Residue replacements in a minibinder against a Sciscionella protein

The target was a pyridoxamine 5'-phosphate oxidase family protein from Sciscionella.

Target sequence: MSWSILRAQAPEHAERIENALTAQQHTILATVRADGSPRVSGMELDFFEGELYFGSMPGAWKGRDLDRDPRFALHNCSTLEGEMTIGDAKIAGTARRITDSAVLDRFAAWLREEQEFDPSTGFDLFGTELTEAVLIRVVGDELVFDIWKPGEGVRQTQRR

Starting binder sequence: DRIYVNPDMTPAEIAQLIDDNPGVNEVEATVRFEDEDGNPKISTVVFEMKRDENGRITQAYFTEMPEGFDPDQFLEDLGIYVR

Here is the predicted structure of the unmutated complex.
Amino acid sequence: MSWSILRAQAPEHAERIENALTAQQHTILATVRADGSPRVSGMELDFFEGELYFGSMPGAWKGRDLDRDPRFALHNCSTLEGEMTIGDAKIAGTARRITDSAVLDRFAAWLREEQEFDPSTGFDLFGTELTEAVLIRVVGDELVFDIWKPGEGVRQTQRR
Amino acid sequence: DRIYVNPDMTPAEIAQLIDDNPGVNEVEATVRFEDEDGNPKISTVVFEMKRDENGRITQAYFTEMPEGFDPDQFLEDLGIYVR
């Protein structure tokens, strides 16, 4: 899993992306259907033990998509105002089902204690590996692009 | 206590029935749906809602659900958009 790698390499970039992705309860998750066509779904992200997870209702089709083809993309949802000050956050990578009972038990405890969510109802859990993390925001009169890829670090470009 | 829904009710009618019965947290519905391959199905689902002190639905989960059913889409159609 590689959210922690991004955070270690580029802590300010990771923080800004996390703020943009959690400014609304749900993000937009893109997954791949069985026929190769795209699906978009709402996804409440779980930042747990320094990593990014997707927790979802058991049997949800977004989870079936990921089991078949682990590729995903994320985009934050729009806010009423200040969207380009917070920025557009885009993440791409792969997400794979967590089957380790120790991880699942700790996540369930975290849901109960920190998220006020009853985990006894069941959940699917996917851990993420990132291939790209991008933030686009307005700073003064410029668009600022911060682009992170594993092994390349963060590159910043700007335009007016 | 349980809300019973037949397959002829629209999502809007089901949502209204839930809103009209805020003290009832469990729904049993016979639903028509298409599975991922587009095959028509009819089956029973049962889901439960949890509410905060203001009556807002904060969690929903299924206790009975057939294979091939999309729980996210069904709840979304009812205006239930939680985890």

Nothing here was measured; every structure and every effect on binding is a prediction.

The first mutant changed the binder's Glu36 to Lys. This loop glutamate lay against the target's Trp61 and formed a salt bridge with its Arg68, close to the like charge of its Asp65. The replacement was predicted to weaken binding greatly. No reliable bound arrangement emerged, perhaps because lysine turned attraction to Arg68 into repulsion.

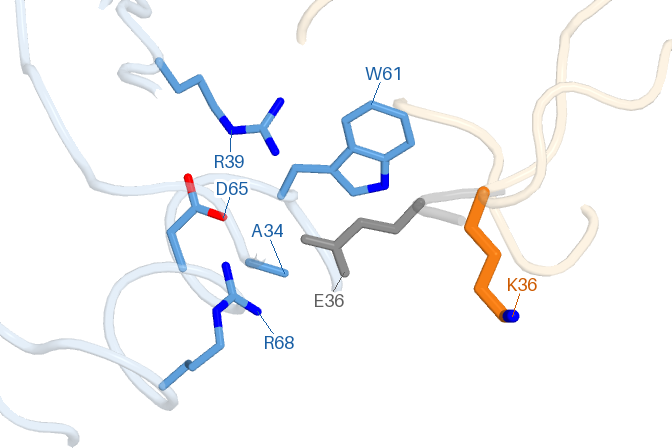
Glu36 to Lys, with the old side chain gray, the new one orange, and target residues including Trp61, Asp65 and Arg68 blue. Each close-up shows one of several predicted models, with close polar atoms joined by dashes; the text counts only contacts that most of the models share.

The starting design remained the template, the best design so far, and Glu36 went to Tyr instead. With tyrosine, the modelled complex seemed far more tightly bound. The ring rested against target Trp61 and Arg64, and the residue hydrogen-bonded to target Asp65 and Arg68. Binder Glu67 also gained a salt bridge to Arg64. Tyrosine probably added packing and kept polar contacts while removing the repulsion from Asp65. This became the template.

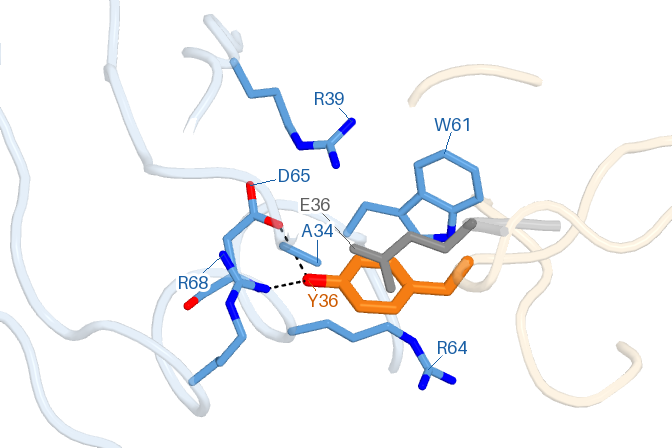
Glu36 to Tyr, with target Trp61, Arg64, Asp65 and Arg68.

Next came Glu34 to Asp in strand 2 and Asp70 to Phe in a loop. Glu34 had grazed target Trp61, while Asp70 leaned on it. The pair made for a much worse predicted binder. Phe70 still met Trp61, but Asp34 made no lasting contact, and the losses included binder Gly68's backbone hydrogen bond to Trp61 and Glu67's salt bridge. Either replacement could have been responsible.

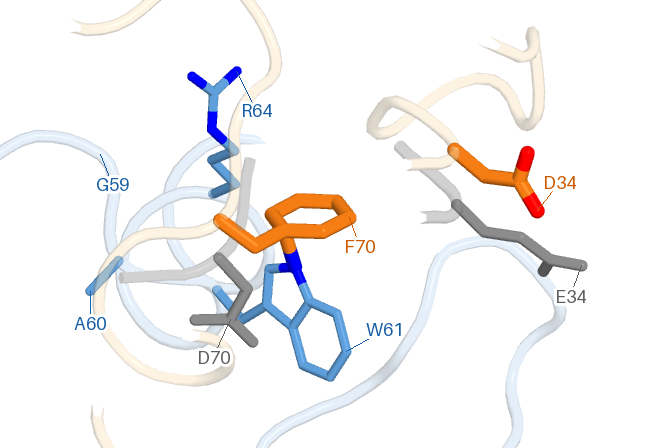
Asp70 to Phe and Glu34 to Asp, with target Ala60, Trp61 and Arg64.

Asp72 to Ser altered a helix 2 residue that formed a salt bridge with target Lys62. It strengthened predicted binding and was carried forward. Serine itself only brushed the target, but binder Asp70 gained a hydrogen bond to the backbone of target Trp61, and binder Arg83 reached target Leu111. The smaller residue may have let its surroundings settle more favorably.

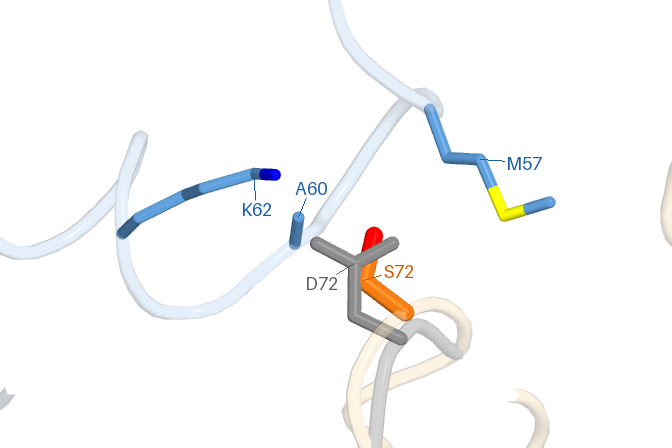
Asp72 to Ser, with target Met57, Ala60 and Lys62.

In strand 4, the binder's Tyr61, which sat against target Thr121, went to Phe. The computed complex seemed about as tightly bound, and the template kept tyrosine. Phenylalanine made the same contact, suggesting that the hydroxyl mattered little.

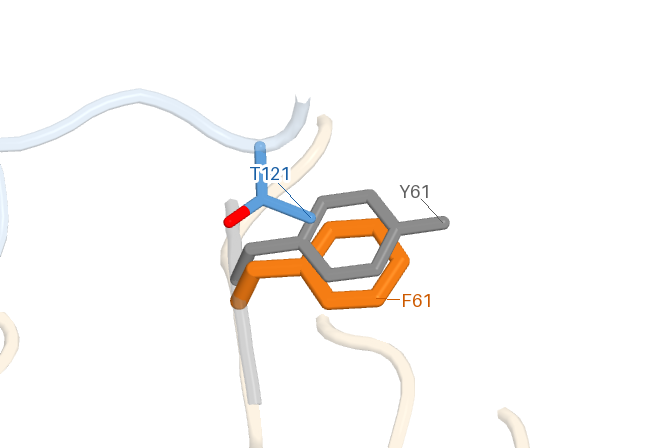
Tyr61 to Phe, with target Thr121.

Another mutant combined Tyr36 to Glu with Val82 to Thr. Tyr36 had engaged the target helix around Trp61, while the loop residue Val82 skimmed target His26 and Met57. The prediction was a much worse binder. Thr82 only grazed His26. Glu36 kept the Trp61 contact and paired with target Arg64, but tyrosine's hydrogen bonds and binder Glu67's salt bridge disappeared. Given tyrosine's earlier effect alone, its removal was the likelier cause.

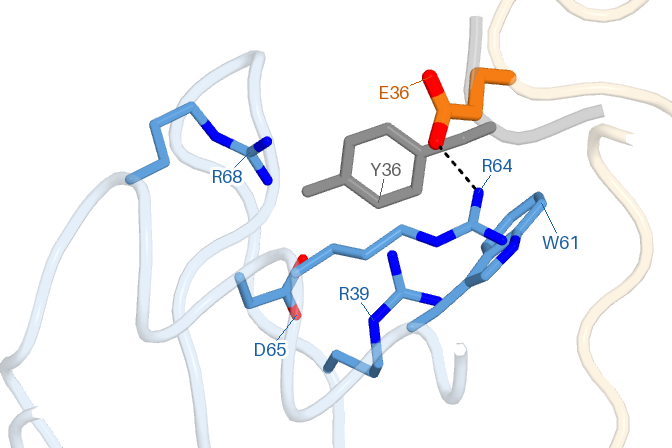
Tyr36 to Glu, with target Trp61, Arg64, Asp65 and Arg68.

Glu28 to Val changed a strand 2 residue with no persistent target contact. Predicted binding was essentially unchanged, and the template stayed. Valine made no lasting contact either, presumably because the position lay outside the interface.

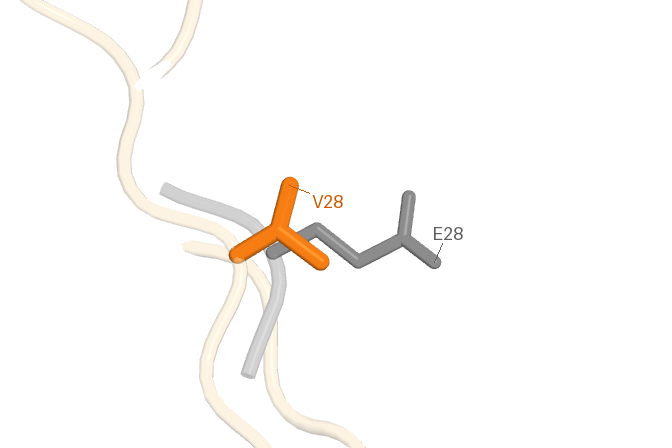
Glu28 to Val, with no target residue near enough to draw.

Met65 to Gln and Leu75 to Met were tried together. Met65, in a loop, had lightly touched target Pro58, and Leu75, in helix 2, had rested on target Met57. With both replacements, the modelled complex seemed more tightly bound, and both entered the template. Gln65 hydrogen-bonded to the backbone of Pro58, while Met75 kept the Met57 contact and binder Phe62 regained its own. An amide plausibly suited exposed backbone better than methionine did, though neither replacement was tested alone.

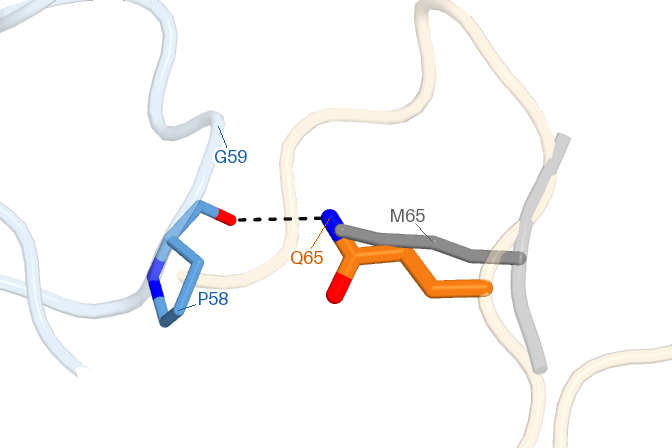
Met65 to Gln, with target Pro58 and Gly59.

Pro71 to Ala replaced a helix 2 residue nestled against target Met57, Gly59 and Ala60. It made for a far worse binder in the prediction. Alanine scarcely reached Met57, and binder Gln65 and Met75 lost their holds on target Pro58 and Met57. Proline's ring probably both fitted this target loop and steadied the nearby binder backbone.

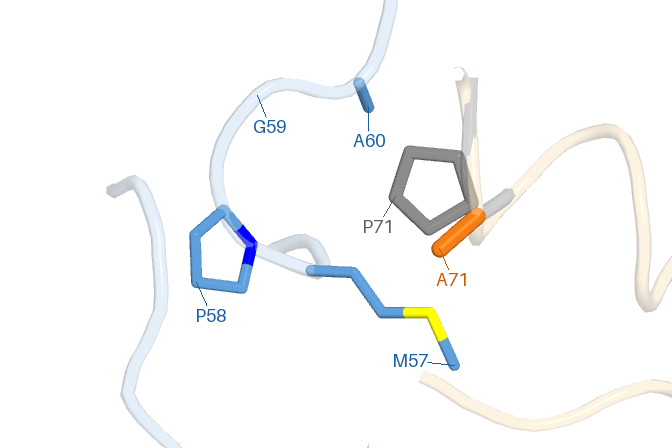
Pro71 to Ala, with target Met57, Pro58, Gly59 and Ala60.

Pro71 to Val put a branched side chain in the same place. This sharply weakened computed binding. Valine packed against target Met57 but missed Gly59 and Ala60, so hydrophobic bulk apparently could not substitute for proline's shape.

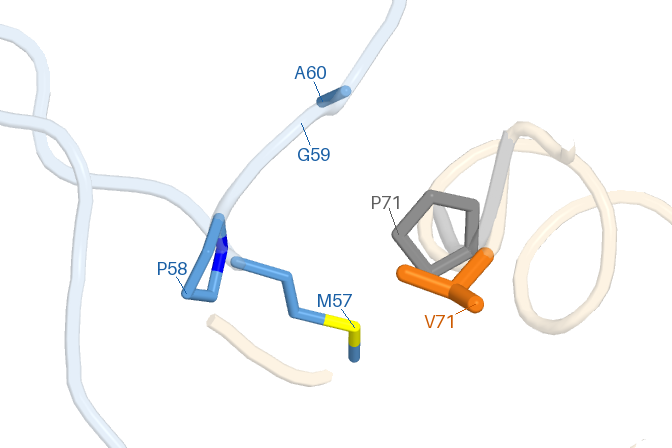
Pro71 to Val, with target Met57, Pro58, Gly59 and Ala60.

Tyr36 to Glu was then paired with Tyr61 to Phe, changing the rings that met target Trp61 and Thr121, respectively. The predicted complex seemed far more loosely bound. Phe61 kept its contact, while Glu36 touched Trp61 and paired with target Arg68, again near the negative Asp65. Since Phe61 alone had made little difference, glutamate probably caused the loss.

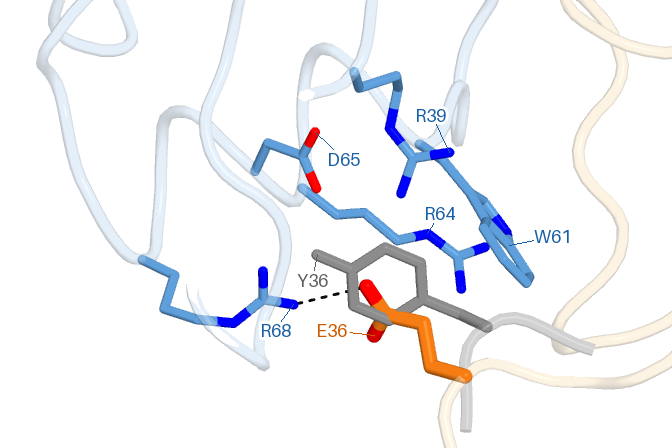
Tyr36 to Glu, with target Arg39, Trp61, Arg64, Asp65 and Arg68.

Asp35 to Leu changed a strand 2 residue that only brushed target Trp61. The result was a much worse predicted binder. Leucine found no stable contact, binder Gln65 lost its hydrogen bond, and binder Pro71 came away from target Gly59 and Ala60. Asp35's own contacts did not explain so large an effect; it may have supported the binder's local shape.

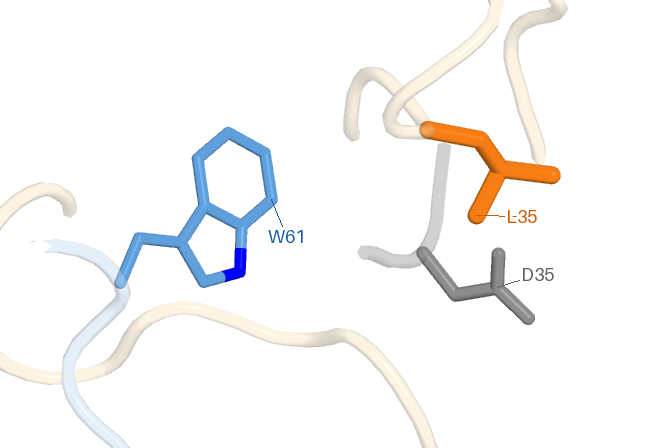
Asp35 to Leu, with target Trp61.

Tyr36 to Val exchanged the residue touching target Trp61, Arg64, Asp65 and Arg68 for a small hydrophobic one. It greatly weakened modelled binding. Valine merely grazed Arg64, and was probably too short to span the site, with no polar group to offer.

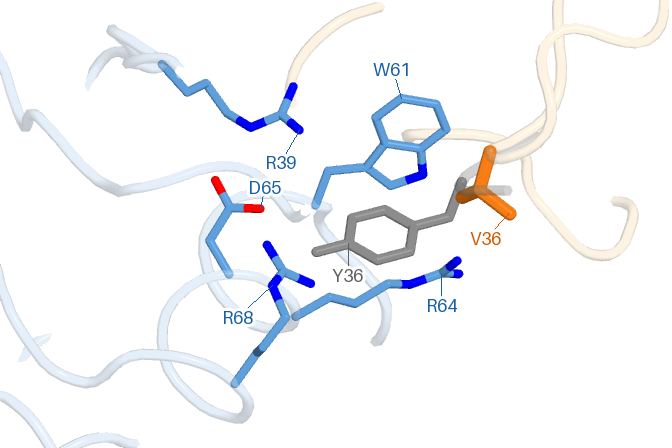
Tyr36 to Val, with target Trp61, Arg64, Asp65 and Arg68.

Tyr36 to His and Tyr61 to Trp placed different rings against that same target helix and target Thr121. The computed complex seemed more loosely bound. His36 packed against target Trp61 and Arg64 and hydrogen-bonded to Arg64, but not to Asp65 or Arg68. The binder's new tryptophan still met Thr121, while its Lys50 lost a salt bridge to target Asp118. Histidine's shorter reach or tryptophan's bulk could have been to blame.

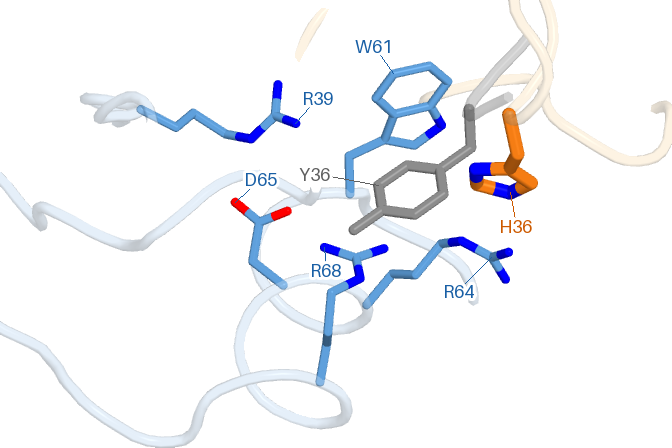
Tyr36 to His, with target Trp61, Arg64, Asp65 and Arg68.

Gln59 to Arg changed a strand 4 residue that lay against target Phe117 and Asp118 and hydrogen-bonded to the Asp118 backbone and Thr121. It made for a worse predicted binder. Arginine kept Phe117 but bonded to the backbone of target Gln115 instead. Binder Tyr61 shifted from Thr121 toward Phe117 and Asp118, and binder Lys50 lost its salt bridge. The longer side chain apparently rearranged a patch that glutamine had fitted.

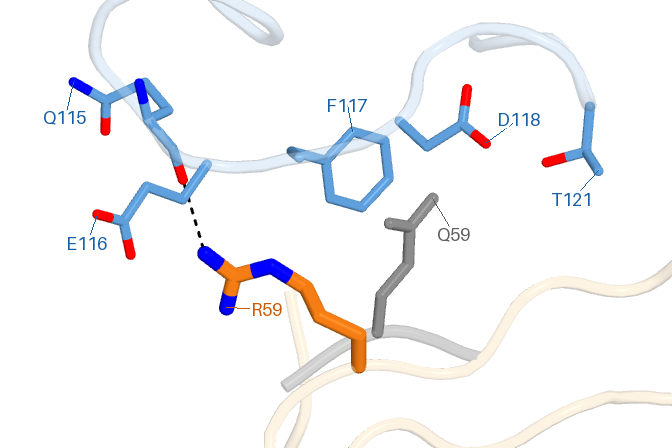
Gln59 to Arg, with target Gln115, Phe117, Asp118 and Thr121.

The best design carried Glu36 to Tyr, Asp72 to Ser, Met65 to Gln and Leu75 to Met. It was predicted to bind far better than the start, with a confidently modelled interface.

Final binder sequence: DRIYVNPDMTPAEIAQLIDDNPGVNEVEATVRFEDYDGNPKISTVVFEMKRDENGRITQAYFTEQPEGFDPSQFMEDLGIYVR

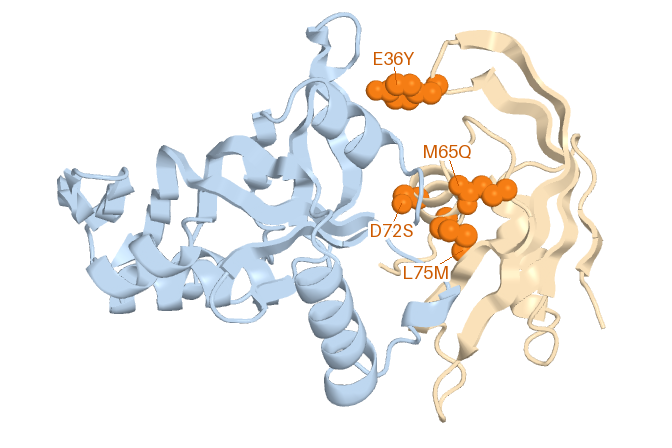
The final complex, with the target pale blue, the binder pale orange and side chains that differ from the start as orange spheres.

Against this target, the predictions most clearly favored tyrosine at binder position 36, combining ring packing on target Trp61 and Arg64 with hydrogen bonds to Asp65 and Arg68, and proline at 71, fitted to the target loop from Met57 to Ala60. They preferred glutamine to arginine at 59 and serine to aspartate at 72, despite the lost salt bridge. Polar Gln65 and hydrophobic Met75 were favored as a pair, and either tyrosine or phenylalanine served at 61. Binder Lys50 paired with target Asp118, and binder Arg83 with target Glu44 and Asp46, though neither was varied. The predictions argued against charged or small residues at 36, replacing Pro71, leucine at 35, and combining Asp34 with Phe70.